The target is a protein-L-isoaspartate O-methyltransferase from Pseudomonadota, a member of an enzyme family that helps repair damaged proteins. The site we are looking at spans an exposed helix, a neighboring strand, and nearby loops, including the C-terminal tail.

The target sequence is: MLRQQQRLVEQLRTAGIQDQRVLAVMGQVPRHQFVDEALANRAYEASALPIGYGQTISHPYTVACMTAALLENQSHAPARLRVLEIGTGSGFQTAVLAALVARVYSIERLALLATRAAQRLQQLKLRNVRLQHGDGNHGWPDYAPFDGIVVTAAAKGIPRPLAQQLTIGGCMVTPLDTGQEQVLIRLTRTTAEEFCHELLGPATFVPLLSGVAFGVSP

We start from this 68-residue helical minibinder: MSFLEELREFIEKFKRGEVSPREMRRMKRKLFRELSRLVQQGNFNSEFAEEILELLEGNPELIEEMDR

Predicted complex (target, then binder):
Amino acid sequence: MLRQQQRLVEQLRTAGIQDQRVLAVMGQVPRHQFVDEALANRAYEASALPIGYGQTISHPYTVACMTAALLENQSHAPARLRVLEIGTGSGFQTAVLAALVARVYSIERLALLATRAAQRLQQLKLRNVRLQHGDGNHGWPDYAPFDGIVVTAAAKGIPRPLAQQLTIGGCMVTPLDTGQEQVLIRLTRTTAEEFCHELLGPATFVPLLSGVAFGVSP
Amino acid sequence: MSFLEELREFIEKFKRGEVSPREMRRMKRKLFRELSRLVQQGNFNSEFAEEILELLEGNPELIEEMDR
Repeated sequence: MLRQQQRLVEQLRTAGIQDQRVLAVMGQVPRHQFVDEALANRAYEASALPIGYGQTISHPYTVACMTAALLENQSHAPARLRVLEIGTGSGFQTAVLAALVARVYSIERLALLATRAAQRLQQLKLRNVRLQHGDGNHGWPDYAPFDGIVVTAAAKGIPRPLAQQLTIGGCMVTPLDTGQEQVLIRLTRTTAEEFCHELLGPATFVPLLSGVAFGVSP
Repeated sequence: MSFLEELREFIEKFKRGEVSPREMRRMKRKLFRELSRLVQQGNFNSEFAEEILELLEGNPELIEEMDR
């Protein structure tokens, strides 16, 4: 483990991340390979970084926090979990999830970003990831239901099509835009028709947009 | 003619201001199809991906027009 990765893991622990498997993966996945080479020296800073196309690689704390929240109370079966990610972005969250769960399905609306992410994930030889260039608002019905859903863009309300693609007992971690601020929530599907939610803290994400594009975000 | 050759010719035509709206829509559809295929392939063709990325990232005005 690089010295910079060790410092990042210690910062995450100090910030309150307690899941040892998440901490271990955050120290092993090479975050510097998910940013432009010019930014590689900054990859392990406690910050979000630009990745082109108006998008960012999320703050390491945000990645770790969302991953830990997704896996909470599923400790004996992470290796069986099937997880959907909305907003592949750089592919970093995708790689973190892929090291922890059985299968990751990830959707990116920007074709050029999806292509770059696919290239990076191939270079890491991850075999349990399936990518799609598509509109993430619809989820991925062909592979539904999912044990977990991670949404990396802020919607105005609970994404109902995504919530309906959760297994019973599964959860979705998503930022919501309240108009004044963004909050991170965990939504758990408790029965076929019932959900409960928990506030996890503040959030800062790009908007969840519909449709597809090549690389320009509105 | 290969897709990469077709794309290079299209870019040169775009730079000359000679691409019609119909031609733009046609190339846009072809690009989405090619990139979506590339992303879902089990044997990801990294060299082909890098060539497409270099061509498009080198022509940001084309990307803006395709996304308009």

Everything here, structures and outcomes alike, is a computer prediction of binding, and none of it is measured. Each candidate carries mutations in the binder and is compared with the parent, the best design up to that point.

At the outset, the binder's second helix lies against the target's Phe214, Ala111 and strand residues 131 to 133. Its third helix faces target Leu112, Arg116 and Gln119, and its fourth meets the tail.

We begin with Lys28Pro and Leu56Met, and the candidate ranks better. Both sit in helices and keep their partners: proline touches target Phe214, and methionine touches target Leu112. Flexible methionine may fit that leucine more comfortably, but the contacts don't explain the gain. This becomes the parent.

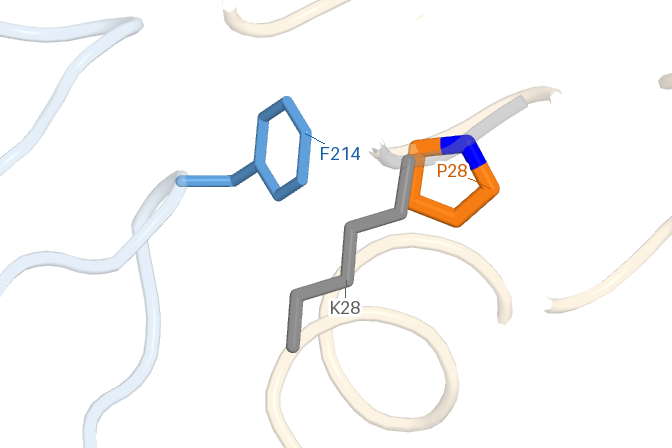
Lys28Pro is shown beside Phe214, with the old side chain in gray, the new one in orange and the target in blue. Each close-up shows one of several predicted models, with close polar atoms joined by dashes; a bond that most other predictions lack is treated as absent in the text.

Next come Phe32Ala and Val39Ile, which rank about level with the parent. Alanine gives up the ring's contacts with target Ala111, His133 and Val212, keeping only Phe214, and binder Ser36 loses its hydrogen bond to His133. Isoleucine trades target Gln132 for Thr115. Either the ring matters little or the changes offset each other, and the parent stays.

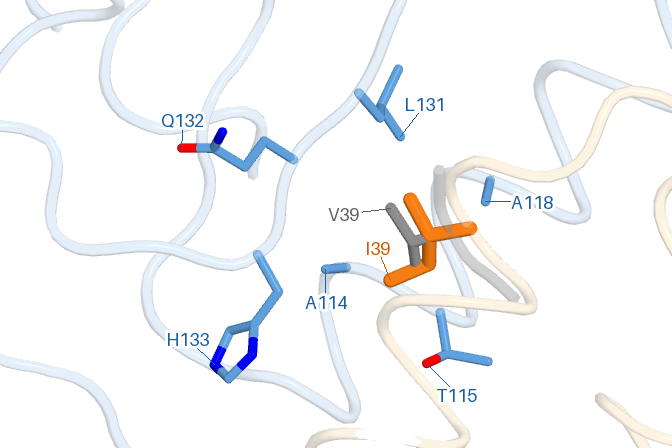
Val39Ile is shown with target Ala114, Thr115, Leu131 and Gln132.

Pro28Lys, Leu38Ile and Val39Ile together are disfavored by the calculation. Lysine touches target Phe214 as proline does, residue 38 has no steady partner either way, and Ile39 makes the same trade as before. Nothing here clearly accounts for the drop.

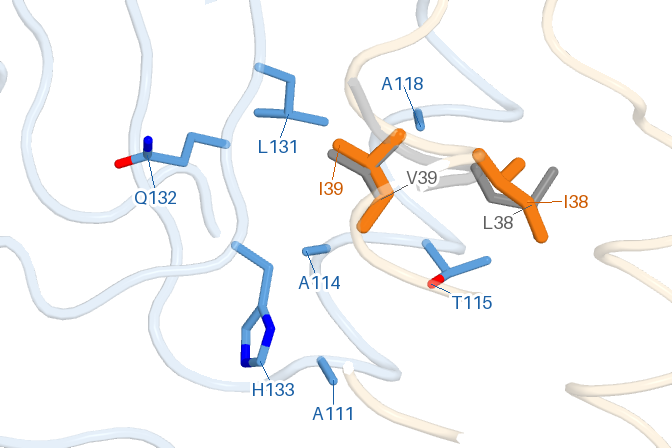
Val39Ile and Leu38Ile are shown near target Ala114, Thr115 and Leu131.

With Pro28Leu, Gln40Trp, Leu53Phe and Arg68Phe, the candidate ranks far worse. It has no reliable predicted placement on the target, so we cannot read new contacts. In the parent, binder Leu53 nestles against target Leu112, Thr115 and Arg116, where a rigid ring might not fit, but any of the mutations could be responsible.

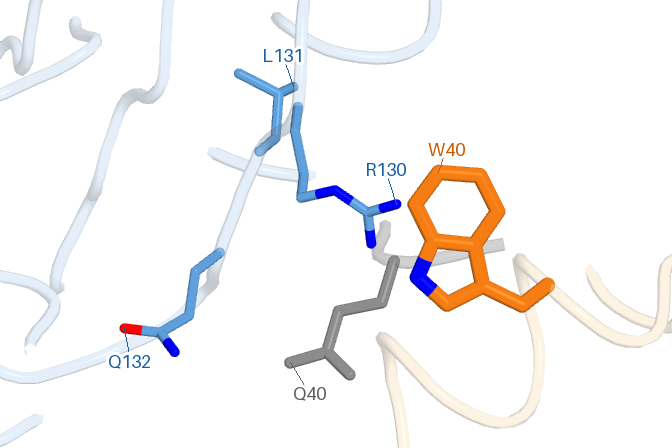
Gln40Trp is laid onto the parent's pose, near target Arg130, Leu131 and Gln132.

Val39Lys, Ser46Met and Ile63Met are computed to be strongly unfavorable. Yet all three reach more of the target: lysine hydrogen-bonds to Thr115, Met46 spreads over Gln119, Gln122 and Gln123, and Met63 adds Tyr53 and Val216. One possible cost is placing a charge against the nonpolar Ala114 and Leu131. More contact need not mean a better design.

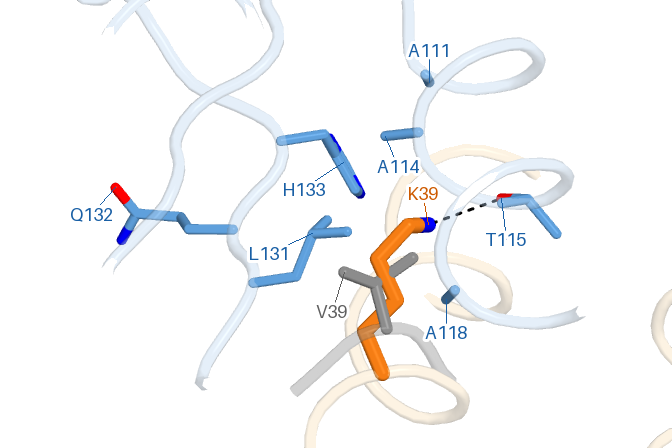
Val39Lys is shown among target Ala114, Thr115, Leu131 and His133.

The calculation also heavily disfavors Glu57Asn, Met66Tyr and Asp67Asn. Asn57 still meets target Tyr53 but, being neutral, loses the salt bridge to Arg116. In the fourth helix, Tyr66 stays on target Phe214, while Asn67 holds only that residue's backbone, where aspartate also bonds to Gly215 and Val216. Removing these acids is a plausible cause.

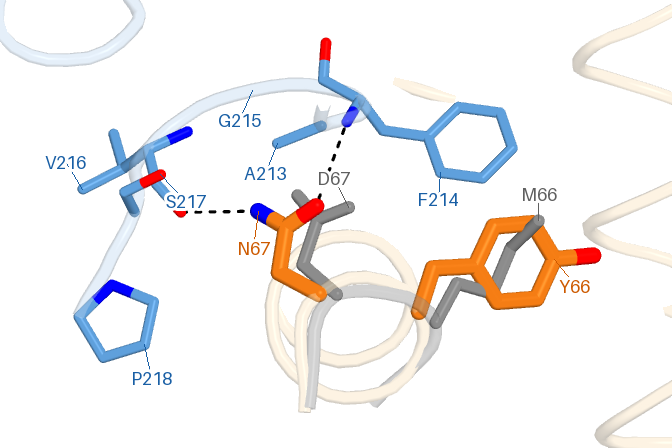
Asp67Asn and Met66Tyr are shown along the target's tail, from Ala213 to Pro218.

Now Phe32Ala and Val39Ile return with Phe44Asp and Ser46Gln, and the candidate ranks better. Aspartate gives up the loop's packing on the target helix, but glutamine, longer than serine, bonds to both the side chain and backbone of target Gln119 and reaches Gln123. Binder Leu35 and Leu38 also pick up target Leu112 and Thr115, respectively.

Since the first pair alone is neutral, the gain appears to need the changes at 44 and 46, with glutamine the likelier contributor. All four mutations pass into the new parent.

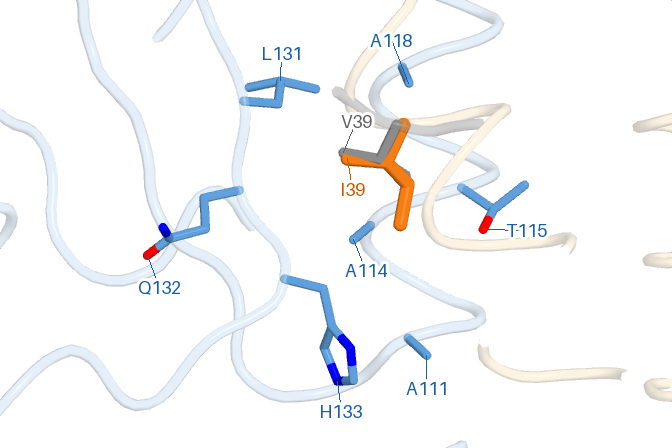
Val39Ile is shown with target Ala114, Thr115, Leu131 and Gln132.

Leu53Glu with Asp67Tyr is computed to be highly unfavorable, and the model cannot settle on a trustworthy complex. Glutamate puts a charge where leucine covers target Leu112, and tyrosine removes the carboxylate that holds the tail's backbone. Either could disrupt the fit.

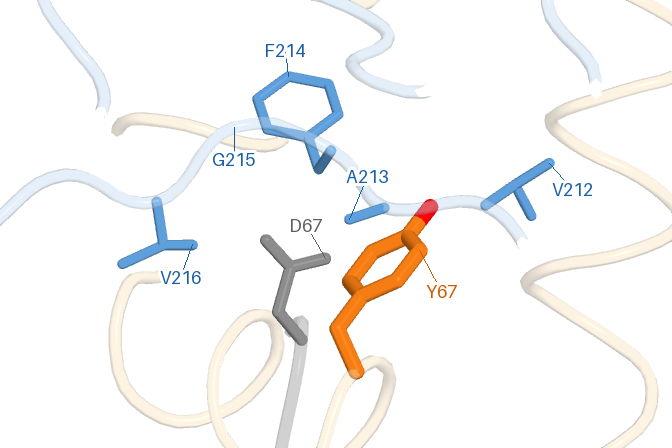
Asp67Tyr is shown near target residues Val212 to Val216.

Pro28Lys, Leu38Ile and Asp44Phe are favored by the calculation. Residues 28 and 38 keep their target partners, Phe214 and Thr115. Where aspartate only grazes target Gln122, the restored phenylalanine lies across Ala118, Gln119 and Gln122, and its backbone bonds to Gln122. Binder Ala49 and Leu53 also close onto Gln119.

The ring is the most plausible source of the gain, though it is not tested alone. Notice that the other two mutations appeared in a losing candidate earlier, so context matters. We carry all three forward.

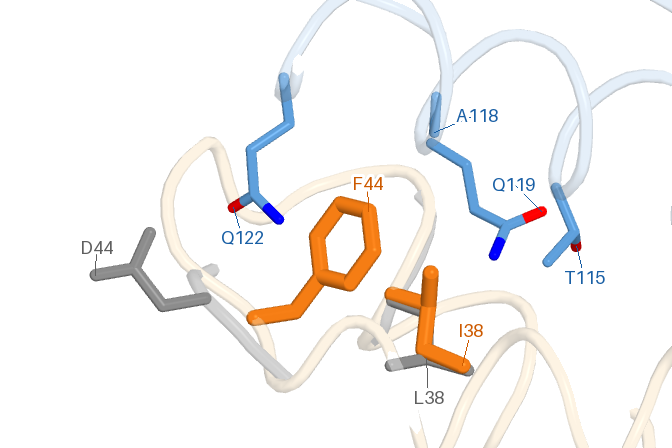
Asp44Phe and Leu38Ile are shown against target Thr115, Ala118, Gln119 and Gln122.

Lys28Tyr, Phe44Leu and Glu50Tyr rank much worse. Tyr28 and Leu44 keep their predecessors' partners, but Tyr50 loses both the salt bridge to target Arg116 and the hydrogen bond to Gln119. That lost pairing is the clearest suspect, alongside weaker packing by binder Leu35, Ile38 and Ala49.

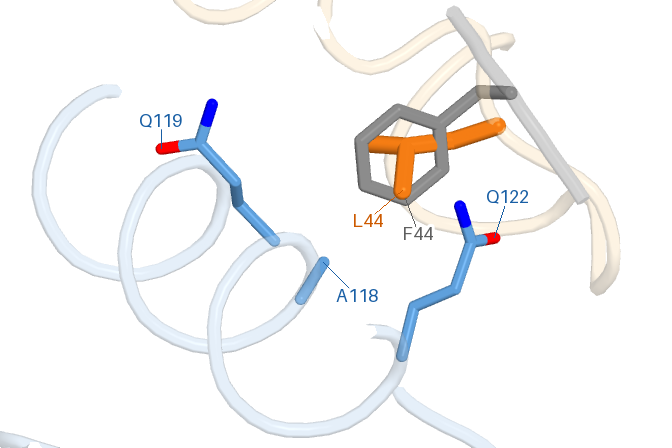
Phe44Leu is shown beside target Ala118, Gln119 and Gln122.

For Ala32Thr, Leu35Phe, Ile38Leu and Leu53Tyr, the result is computed to be very unfavorable. Residues 35 and 38 keep their partners, while Thr32 hardly reaches target Phe214. The binder's new tyrosine forms hydrogen bonds but leaves target Leu112, and binder Glu50 loses its salt bridge. The bulky polar ring may be disturbing its neighbors.

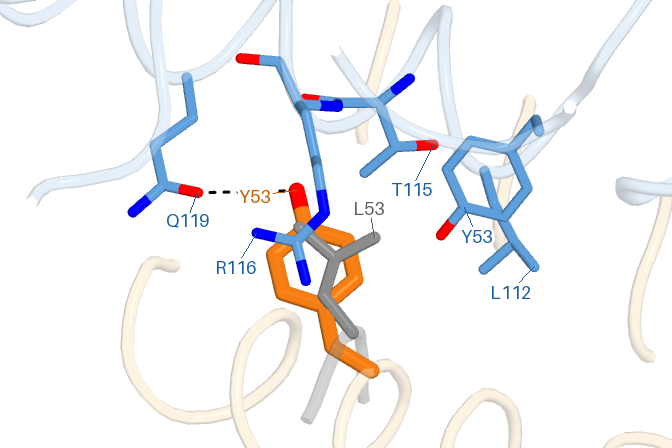
Binder Leu53Tyr is shown among target Leu112, Thr115, Arg116 and Gln119.

Phe44Tyr with Gln46Ser ranks worse. Tyrosine adds only a hydroxyl, yet it has no lasting hold on the target, and the short serine loses glutamine's bonds to target Gln119. Binder Ala49 and Leu53 leave Gln119 too, suggesting that this whole patch loosens.

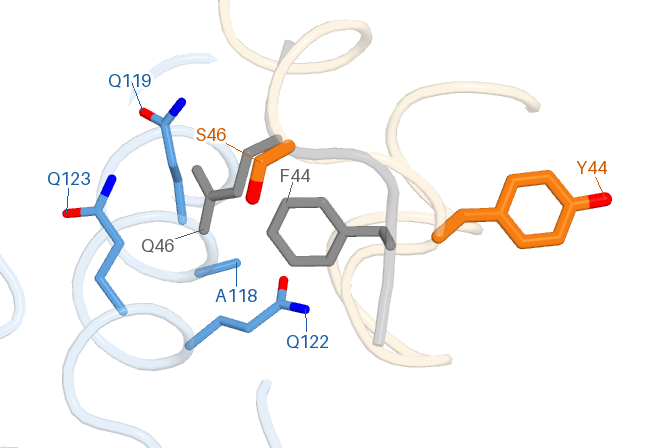
Phe44Tyr and Gln46Ser are shown near target Ala118, Gln119, Gln122 and Gln123.

Gln46Leu and Met56Trp are strongly disfavored. Leucine touches target Gln119 and Gln122, but its side chain cannot hydrogen-bond. Tryptophan stays on target Leu112, while binder Leu35 loses that contact. Lost polar bonding and crowding could both contribute.

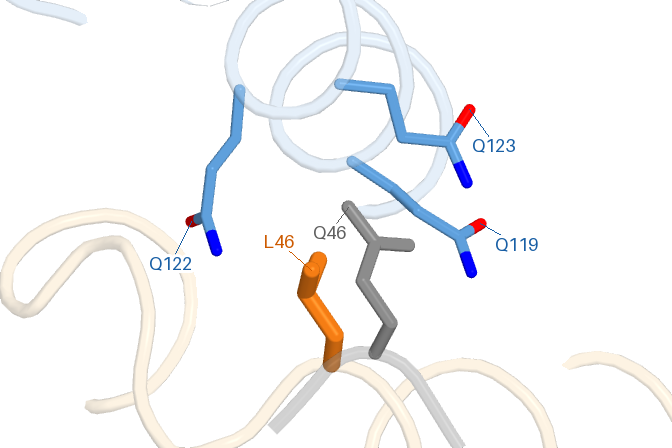
Gln46Leu is shown with target Gln119, Gln122 and Gln123.

With Leu35Ser and Ala49Gly, the ranking is far worse. Leucine bridges target Ala111, Leu112, Thr115 and Phe214, whereas serine offers just a hydrogen bond to Thr115. Glycine scarcely meets target Gln119 and may weaken its own helix, and binder Phe44 loses most of its hold. The pair probably hollows out the interface.

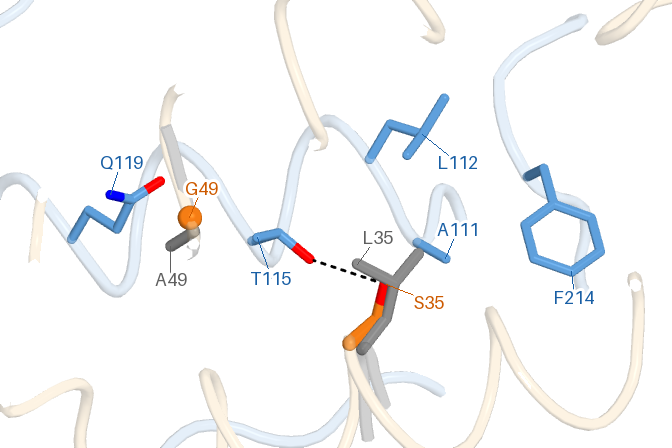
Leu35Ser and Ala49Gly are shown with target Ala111, Leu112, Thr115, Gln119 and Phe214.

Glu50Arg and Asp67Asn are computed to be sharply unfavorable. Arginine replaces the salt bridge with a like charge near target Arg116, presumably a repulsive one. Asparagine keeps bonds to the backbone of target Phe214 and Gly215, but loses Val216 and the packing along the tail.

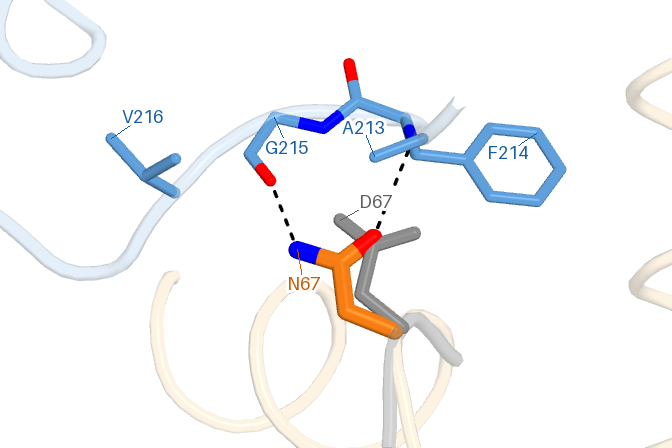
Asp67Asn is shown beside target Ala213, Phe214, Gly215 and Val216.

Gln40Leu, Asn43Leu, Leu53Ala and Met66Leu rank much worse. Leu40 finds target Arg130 and Trp140, Leu43 settles on the target helix, and Leu66 stays on Phe214. But Ala53 touches only target Arg116, and binder Leu35 loses Leu112 and Thr115. New contacts at the edge apparently fail to repay losses in the center.

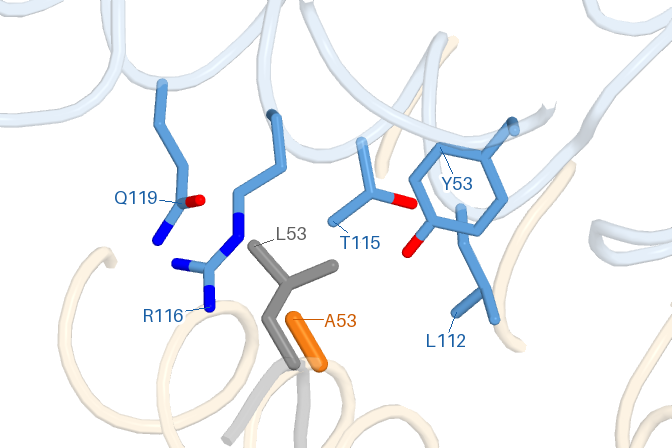
Binder Leu53Ala is shown among target Leu112, Thr115, Arg116 and Gln119.

The best design is therefore the candidate that introduces Pro28Lys, Leu38Ile and Asp44Phe. It ranks far better than the start and has a confidently predicted interface. Positions 28 and 44 are back where they began, leaving Phe32Ala, Leu38Ile, Val39Ile, Ser46Gln and Leu56Met as the net changes.

Its sequence is: MSFLEELREFIEKFKRGEVSPREMRRMKRKLARELSRIIQQGNFNQEFAEEILELMEGNPELIEEMDR

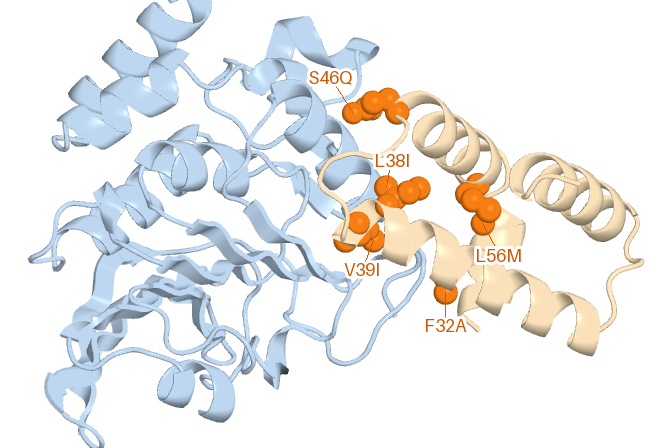
The final complex shows the target in pale blue and the binder in pale orange, with side chains that differ from the start as orange spheres.

So what does this target want? Because mutations come in groups, the lessons for single positions are inferences. The predictions favor a center of medium-sized nonpolar side chains: binder Leu35, Leu53 and Met56 around target Leu112, with Ile39 against Ala114 and Leu131. Target Phe214 is surrounded by binder Leu31, Leu35 and Met66, and alanine suffices at position 32.

Around that center, they favor binder Phe44 on the target helix and Gln46 bonded to Gln119. They also favor acids, with binder Glu50 and Glu57 paired to target Arg116, and Asp67 holding the tail's backbone.

The predictions argue against removing those acids, putting a charge at 39 or 53, and replacing the leucines at 35 and 53 with either small residues or aromatic rings.